The target was the EIIA 2 component of a phosphoenolpyruvate-dependent sugar PTS family porter from Coriobacteriales.

Target sequence: MNAMAEVLKRENVQIVDACQDWKDAVHVAVQPLVDQGYVTAGYIDGIISNAEEYGPYFVIAPELALLHARPEQGVIRRQLAVSVVRAGIVFKEGAQPVHLLVTLAATDPDGHIEAMRTLATMFSDPASIRAIIDAKTPDEIYELFTRDI

Starting nanobody binder, numbered sequentially: QVQLVESGGGVVQPGRSLRLSCAASGSISIKFAMGWYRQAPGKQRELVASIAVDGGKTNYADSVKGRFTISRDNSKNTMYLQMNSLKPEDTAVYYCYALALAIDEDGWGVLGLYWGQGTQVTVSS

Folding the sequences together gives this model.
């Protein structure tokens, strides 16, 4: 069991068929955390605004976006969410579709760094990303995120 | 910011070896993974090899498995790609990359991919 088990809840893992565009994908991926009071709606706006200003900075590997912004942009409590979008999302014209969206809400720099370290280690192996994207159920995705690496 | 400088490219005959180096510099960053992409003329950039900073887990493209070895020298902040049994199909510009967090004084920053400028490898007789 890795550090993800302390911040990722089973109910914050979802599989959806498609989103309308990348902004809708950000809304879909982050909304569970808004509904549960981990982030404000402004956190969604902050992620979108950052991407519009700097480009889709949160696409950190093929198939993977790590949706995050600074805590003053709307983080209330520490949490993760995971969304797999079956149809894929194109964040930049001409780029490959992204199927895995991980949302990170962090309240402190040390926790922010450790969460990113754990995720980067997990996703250094493309087979790990593929296994999550190909998973049949949200519970299977949860187990893949929380197993020991 | 994170800066990456590749070296070790050149022209070699088929069957020979080269060792690429990638030196990382930059005053405030945490690196999570590093690796190599290559781009042959008229082709898309493709992943060659990667290594996780924590744990050292490596990955290789099928076309280079058994011939190429990625490694890191922890003491020198340098990554290497040992390329053995080179083939003409390995001819490409090789780019070092790092997945890194550029940290400001608050401990926050932007996670992103950082790239070197590339080093040419040419395998021909």
């Amino acid at each position: 069991m890795n550090a993800m088990a302390e911040v990722l809840k089973r109910e914050n893992v979802q599989i959806v068929d498609a989103c309308q565009d990348w902004k809708d994908a950000v809304h879909v991926a982050v909304q569970p955390l808004v509904d549960q009071g981990y982030v404000t709606a402004g956190y969604i706006d902050g992620i979108i605004s950052n991407a519009e200003e700097y480009g889709p900075y949160f696409v950190i590997a093929p198939e993977l976006a790590l949706l995050h912004a600074r805590p003053e942009q709307g983080v209330i409590r520490r949490q993760l969410a995971v969304s797999v979008v079956r149809a894929g999302i194109v964040f930049k014209e001409g780029a490959q579709p992204v199927h895995l969206l991980v949302t990170l809400a962090a309240t402190d720099p040390d926790g922010h760094i450790e969460a990113m370290r754990t995720l980067a280690t997990m996703f250094s192996d493309p087979a790990s990303i593929r296994a999550i994207i190909d998973a049949k159920t949200p519970d299977e995705i949860y187990e893949l995120f929380t197993r020991d690496i | 910011q994170v800066q990456l400088v590749e070296s070790g490219g050149g022209v070699v005959q088929p069957g020979r070896s080269l060792r690429l180096s990638c030196a990382a510099s930059g005053s405030i960053s945490i690196k999570f993974a590093m690796g190599w992409y290559r781009q042959a003329p008229g082709k898309q950039r493709e992943l060659v090899a990667s290594i996780a900073v924590d744990g050292g887990k490596t990955n290789y493209a099928d076309s280079v498995k058994g011939r190429f070895t990625i490694s890191r020298d922890n003491s020198k902040n340098t990554m290497y790609l040992q390329m053995n049994s080179l083939k003409p199909e390995d001819t490409a510009v090789y780019y070092c990359y790092a997945l890194a967090l550029a940290i400001d004084e608050d401990g926050w920053g932007v996670l992103g991919l950082y790239w070197g400028q590339g080093t040419q490898v040419t395998v021909s007789s």

All structures and effects on binding described here were computed rather than measured.

## Variant 1

Three binder mutations were combined: Asn59 to Ser in CDR2, and Gly112 to Tyr and Leu113 to Met in CDR3. Asn59 had contacted target Ser124 and Asp125, Leu113 had touched Ile60, and Gly112 had no steady partner. Predicted affinity was much higher, and all three were carried forward.

Tyr112 reached target Tyr57, Met113 covered Ile60 and Ala61, and Ser59 kept only Asp125. The binder's framework gained contacts with target Pro62 and Gln96, although binder Lys57 lost its salt bridge to Asp125. Broader packing may have helped, but no mutation could be credited alone.

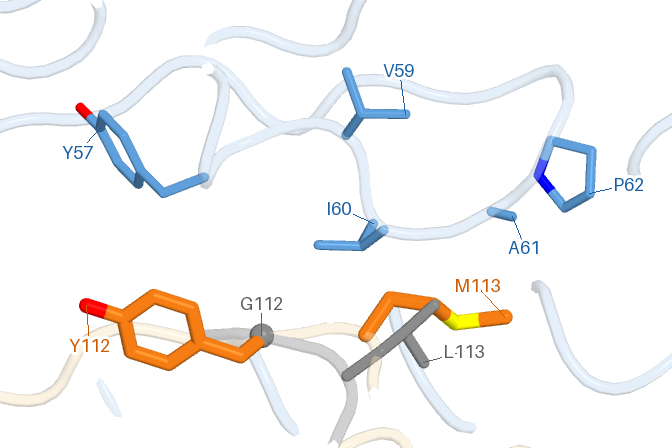
Leu113 to Met and Gly112 to Tyr, with old side chains in gray, new ones in orange, and target residues, including Tyr57, Ile60 and Ala61, in blue. Only one of the repeated predictions is pictured each time, with dashes for its possible hydrogen bonds; a bond that most other predictions lack is treated as absent in the text.

## Variant 2

The mutations were Phe32 to Leu, Ser59 to Asp and Gly109 to Asp. Phe32 had rested on target Met116, Arg117 and Ala120, Ser59 had touched Asp125, and the Gly109 backbone had hydrogen-bonded to His112. The variant greatly underperformed in silico and gave no reliable complex. Lost aromatic packing or repulsion from target Asp125 may have contributed.

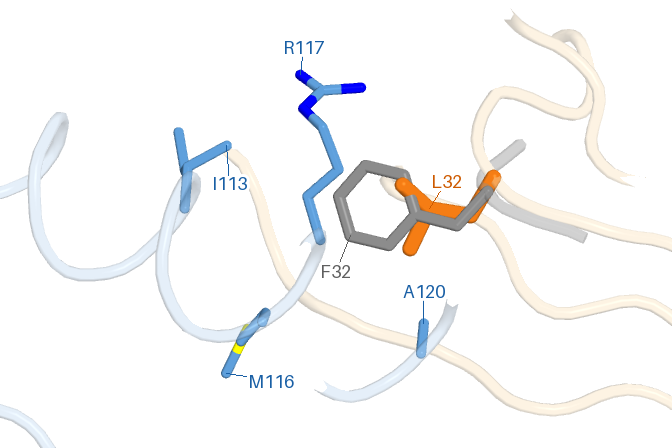
Phe32 to Leu, overlaid on the earlier pose beside target Met116, Arg117 and Ala120.

## Variant 3

Binder Asp106, which had formed a salt bridge with target Arg70, was mutated to Gly. This was predicted to diminish binding. Gly106 made no lasting contact, suggesting that the charge pair mattered even with binder Asp104 available to the same arginine.

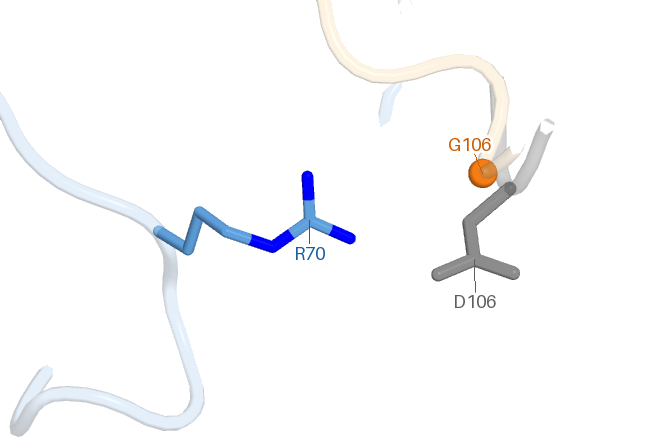
Asp106 to Gly beside target Arg70.

## Variant 4

Ser50 to Lys was combined with Gly109 to Ala and Leu111 to Val. Ser50 and Gly109 had hydrogen-bonded to target Ser124 and His112, respectively, while Leu111 had lain against Ile60 and Met116. Predicted affinity was far lower, and the binder could not be placed with confidence. Lysine may have crowded the serine's site, though any of the mutations could have been responsible.

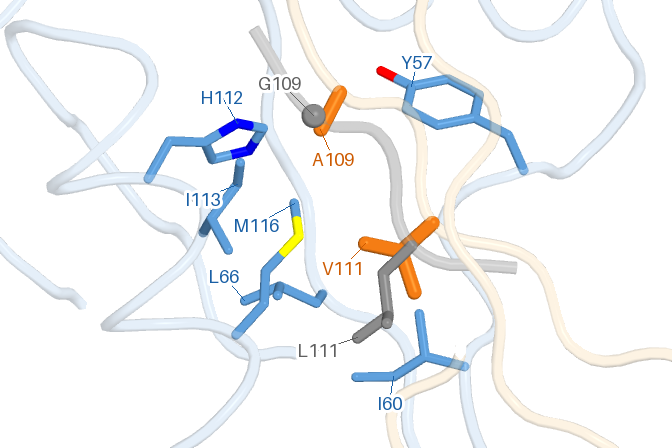
Leu111 to Val and Gly109 to Ala near target Ile60, His112 and Met116.

## Variant 5

This variant carried Ser59 to Asn, Leu99 to Pro and Gly109 to Ala. On the target, Ser59 had contacted Asp125, Leu99 Ile60 and Ala120, and Gly109 His112. The combination was predicted to impair binding severely. No dependable structure emerged, but introducing proline and removing glycine both restrict the backbone and may have distorted CDR3.

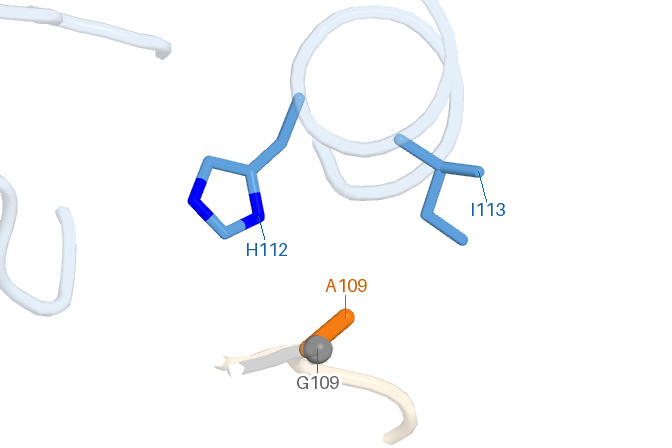
Gly109 to Ala beside target His112 and Ile113.

## Variant 6

Binder Leu111, seated against target Ile60 and Met116, was mutated to Ile. The variant underperformed the best design so far in silico. Ile111 kept both partners, so the contacts offered no explanation; branching nearer the backbone may have fitted this hydrophobic patch less well.

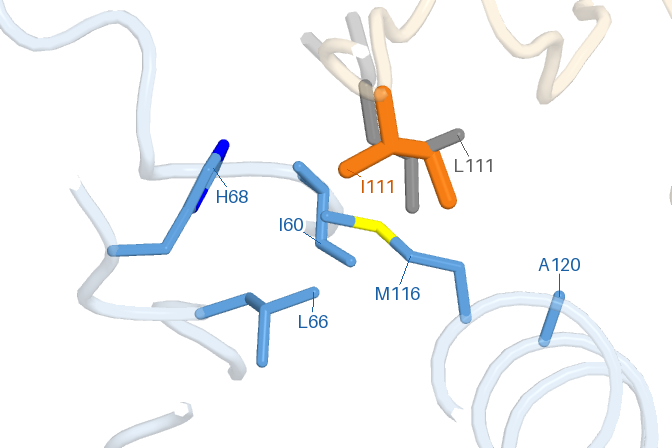
Leu111 to Ile among target Ile60, Leu66, His68 and Met116.

## Variant 7

The mutations were Asp54 to Glu, Ser59 to Thr and Asp104 to Trp. Asp54 and Asp104 had formed salt bridges with target Arg117 and Arg70, respectively, and Ser59 had touched Asp125. Predicted affinity was essentially unchanged, and the mutations were not kept.

Glu54 and Thr59 preserved the earlier interactions, while Trp104 lay against target Asn50, Tyr54, Tyr57 and Arg70. Elsewhere, contacts were gained at target Leu66 and His68, but binder Phe32, Leu101 and Trp108 lost some packing. The gains and losses may have cancelled.

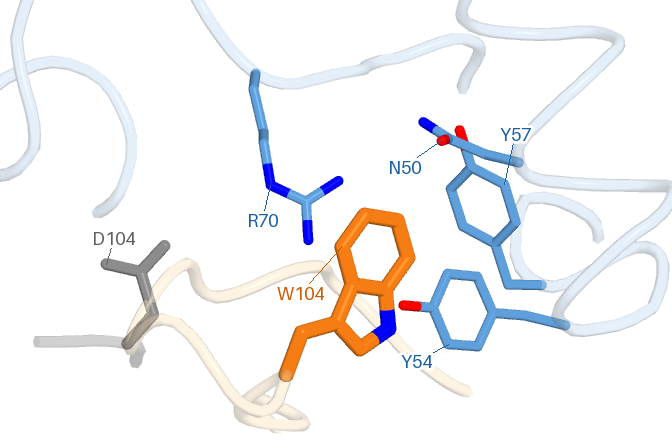
Asp104 to Trp near target Asn50, Tyr54, Tyr57 and Arg70, with the old binder overlaid on the new pose.

## Variant 8

Asp54 to Leu, Glu105 to Asp and Trp108 to Arg were made together. Asp54 had paired with target Arg117, Glu105 had no stable contact, and Trp108 had nestled among target Arg70, Pro71, Ala106, Asp108, Pro109 and His112. Predicted affinity was much lower, with no trustworthy binding geometry. Replacing a well-packed ring with a positive charge near Arg70 was a plausible cause, as was removing the charge at binder position 54.

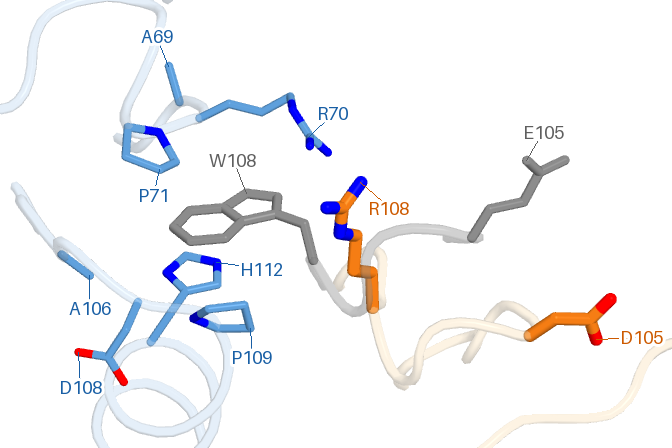
Trp108 to Arg and Glu105 to Asp, overlaid on the earlier pose near target Arg70, Pro109 and His112.

## Variant 9

This variant combined Ser59 to Thr, Trp108 to Tyr and Tyr112 to Phe. The old residues had contacted target Asp125, the site around Pro109, and Tyr57, respectively. Together, the mutations were predicted to diminish binding sharply.

Thr59 and Phe112 kept their partners, but Tyr108 did not reach target Arg70 or Ala106. Binder Ser50 and Trp115 also lost packing. The smaller ring at position 108 was a likely contributor, though it was not tested alone.

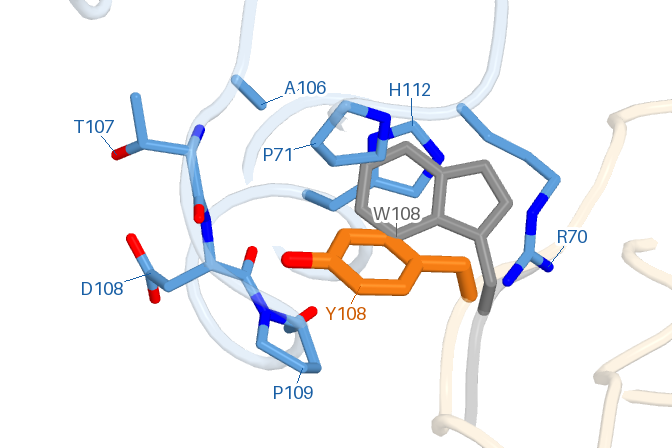
Trp108 to Tyr among target Arg70, Pro71, Ala106, Pro109 and His112.

## Variant 10

CDR3 received Leu101 to Lys, Gly107 to Glu and Trp108 to Pro. Leu101 had contacted target Ile113 and Met116, Gly107 had grazed Pro109 and Ile113, and Trp108 had occupied the site around Pro109. In silico, the variant underperformed by a wide margin, and its placement was uncertain. Removing the indole and putting charges beside hydrophobic residues probably both carried a cost.

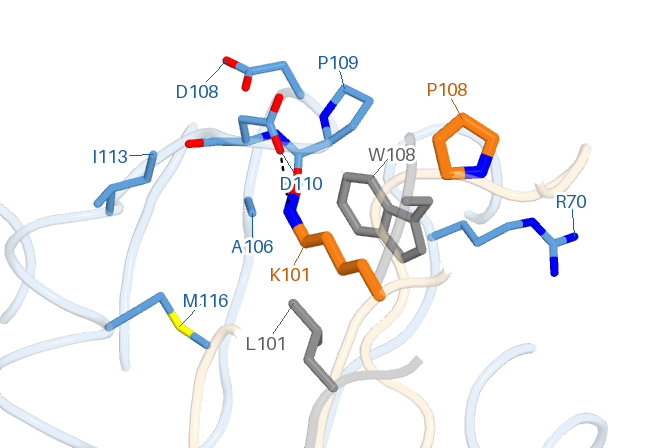
Trp108 to Pro and Leu101 to Lys near target Arg70, Pro109, Ile113 and Met116.

## Variant 11

Binder Met113, which had covered target Ile60 and Ala61, was mutated to Gln. The mutation was predicted to boost binding greatly, giving a new best design so far.

Gln113 stayed against target Ile60 and hydrogen-bonded to the Val59 backbone. Binder Tyr97 gained a hydrogen bond to the Ile60 backbone, and binder Leu47 reached target Ser124. The amide probably suited this loop because it offered polar backbone groups alongside hydrophobic side chains.

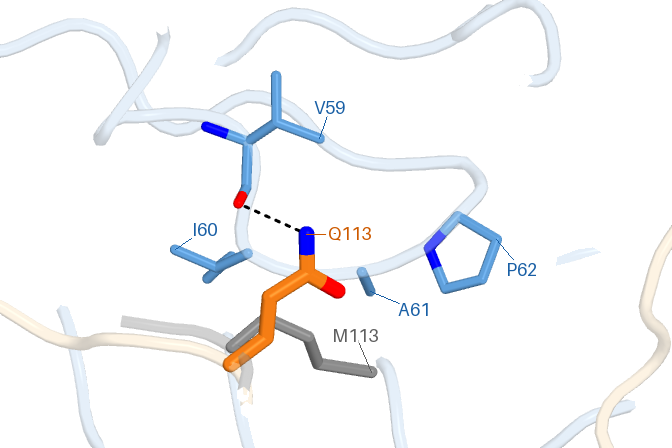
Met113 to Gln beside target Val59, Ile60, Ala61 and Pro62.

## Variant 12

Binder Ser59, in contact with target Asp125, was returned to Asn. Predicted affinity was far lower. Asn59 formed hydrogen bonds with target Ser124, but binder Leu47 and Ser50 lost their packing there, and binder Arg45 lost its backbone bond to target Gln96. The larger side chain may have made its own contacts at the expense of the wider fit.

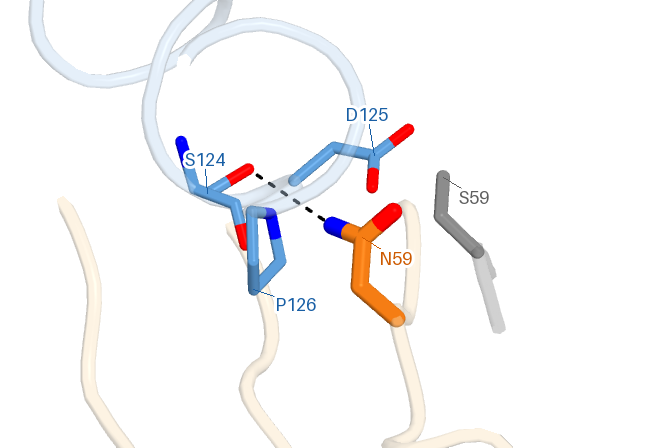
Ser59 to Asn beside target Ser124, Asp125 and Pro126.

## Variant 13

The mutations were Ala33 to Pro, Leu99 to Met and Ile103 to Ala. Leu99 had rested on target Ile60, while Ala33 and Ile103 had only brushed Ser124 and Ile113, respectively. The set was predicted to impair binding greatly.

Pro33 met target Ala120 and Ser124, Met99 added Ala120, and Ala103 had no steady partner. These mostly added contacts did not explain the result; proline may have strained CDR1.

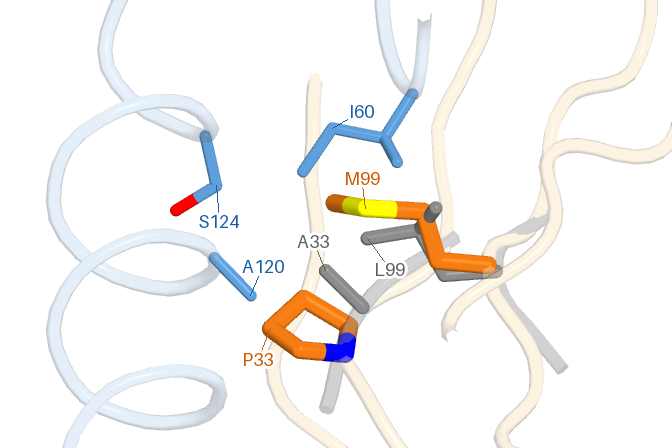
Leu99 to Met and Ala33 to Pro near target Ile60, Ala120 and Ser124.

## Variant 14

Ala33 to Val, Gly55 to Lys, Ile103 to Val and Gln113 to Met were combined. Ala33 and Ile103 had skimmed target Ser124 and Ile113, Gly55 had no persistent contact, and Gln113 had engaged Val59 and Ile60. The variant outperformed the best design so far in silico and replaced it.

Val33 settled against target Ala120 and Ser124, while contacts at binder positions 55 and 103 were unchanged. Met113 gave up the hydrogen bond but spanned target Val59, Ile60 and Ala61. Binder Val110 gained target His68, and binder Ala61 left target Pro126. Added packing by Val33 was a plausible, unisolated cause.

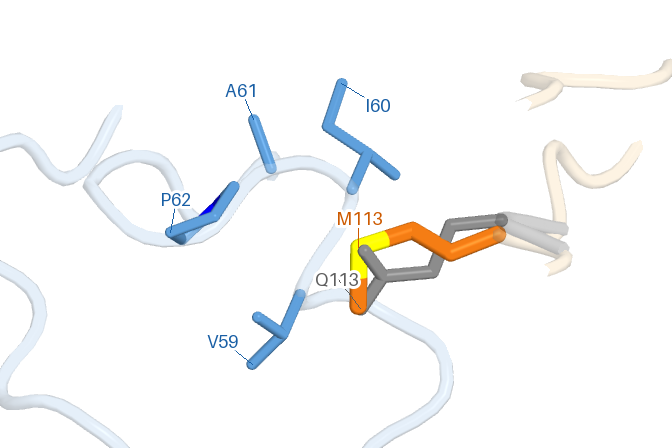
Gln113 to Met beside target Val59, Ile60, Ala61 and Pro62.

## Variant 15

This variant carried Phe32 to Val, Asp54 to Tyr and Leu111 to Val. Phe32 had covered target Met116, Arg117 and Ala120, Asp54 had only grazed Arg117, and Leu111 had contacted Ile60 and Met116. Predicted affinity was much lower.

Val32 retained only Arg117, binder Tyr54 found no steady partner, and Val111 kept its contacts. Reduced coverage of the target helix probably contributed, and Val111 shared the branching of the disfavored Ile111.

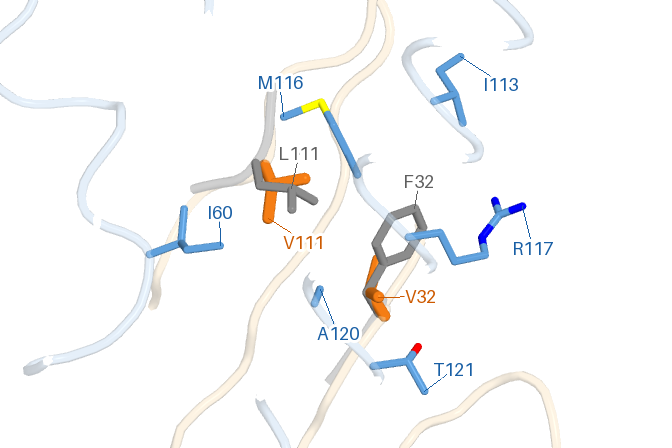
Phe32 to Val and Leu111 to Val near target Ile60, Met116, Arg117 and Ala120.

## Variant 16

Binder Gly109, whose backbone had hydrogen-bonded to target His112, was mutated to Phe. This was predicted to diminish binding markedly.

Phe109 kept the bond and reached target Ile113. Despite further gains elsewhere, binder Tyr97 lost its bond to target Ile60, and binder Trp108 and Met113 lost some packing. Since variants with Ala or Asp here also fared poorly, the loop may have depended on glycine's small size or flexibility.

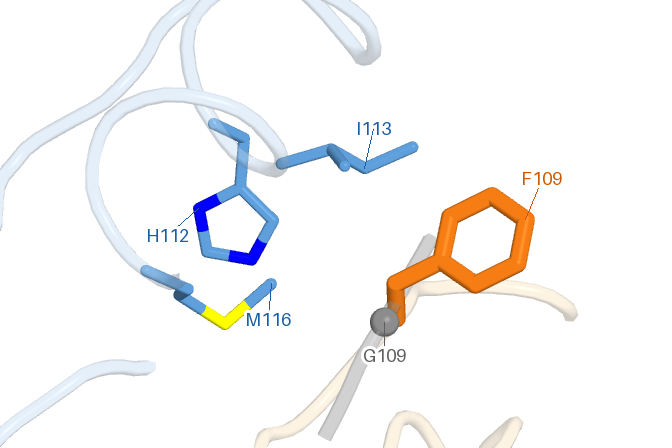
Gly109 to Phe beside target His112, Ile113 and Met116.

## Variant 17

Binder Ser50, which had touched target Ser124 and hydrogen-bonded to its backbone, was mutated to Leu. The variant strongly underperformed in silico. Leu50 still touched Ser124, but the hydrogen bond passed to binder Ser59, which shifted from target Asp125 to Pro126, and binder Leu47 lost Ser124. The site probably suited a small polar residue, consistent with the variant carrying Lys50.

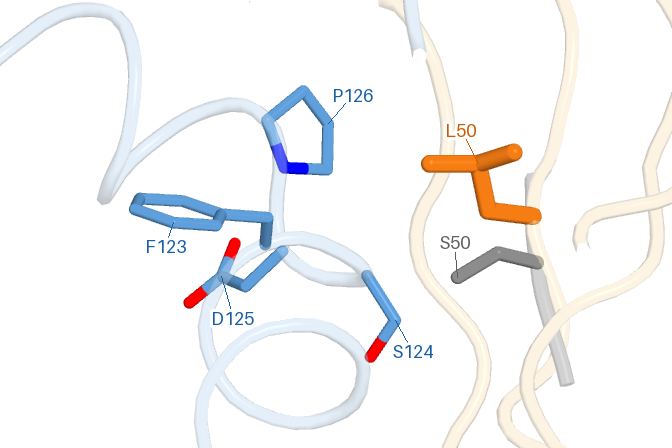
Ser50 to Leu beside target Phe123, Ser124, Asp125 and Pro126.

## Final design and target preferences

Variant 14 was the best overall, with a confidently modelled interface and much higher predicted affinity than the start. It carried Ala33 to Val, Gly55 to Lys, Asn59 to Ser, Ile103 to Val, Gly112 to Tyr and Leu113 to Met.

Final sequence: QVQLVESGGGVVQPGRSLRLSCAASGSISIKFVMGWYRQAPGKQRELVASIAVDKGKTSYADSVKGRFTISRDNSKNTMYLQMNSLKPEDTAVYYCYALALAVDEDGWGVLYMYWGQGTQVTVSS

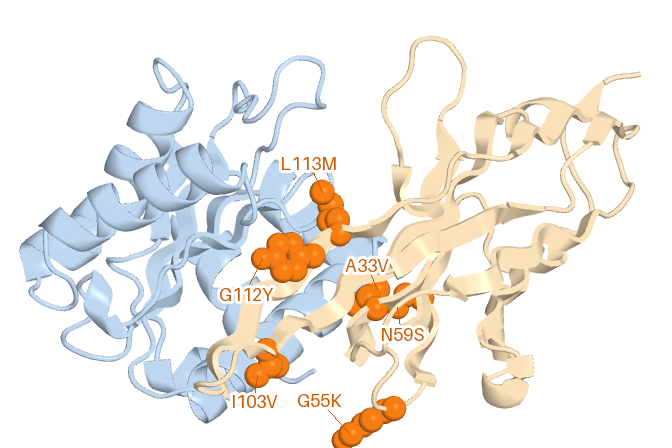
The final complex, with the target in pale blue, the binder in pale orange and side chains that differ from the start as orange spheres.

The predictions favored a CDR3 with a large aromatic, Trp108, against target Arg70, Pro109 and His112, followed by a flexible Gly109. They also favored acidic Asp106 opposite target Arg70, whereas Asp104 appeared replaceable. Target Ile60 and Met116 were best served by Leu111. Binder position 113 suited a long side chain along the target's Val59 to Ala61 loop: Gln won the only direct comparison, although the final design carried Met.

Outside CDR3, the preferred design covered the target helix around Ala120 with hydrophobic Phe32 and Val33, and met target Ser124 and Asp125 with small, polar Ser50 and Ser59.

Single mutations argued against Leu at binder position 50, Asn at 59, Gly at 106, Phe at 109 and Ile at 111. Combined mutations argued, less directly, against shrinking Phe32 or Trp108 and against adding prolines to the binding loops. Overall, the predictions favored preserving the surrounding fit, since new local contacts often came with losses elsewhere.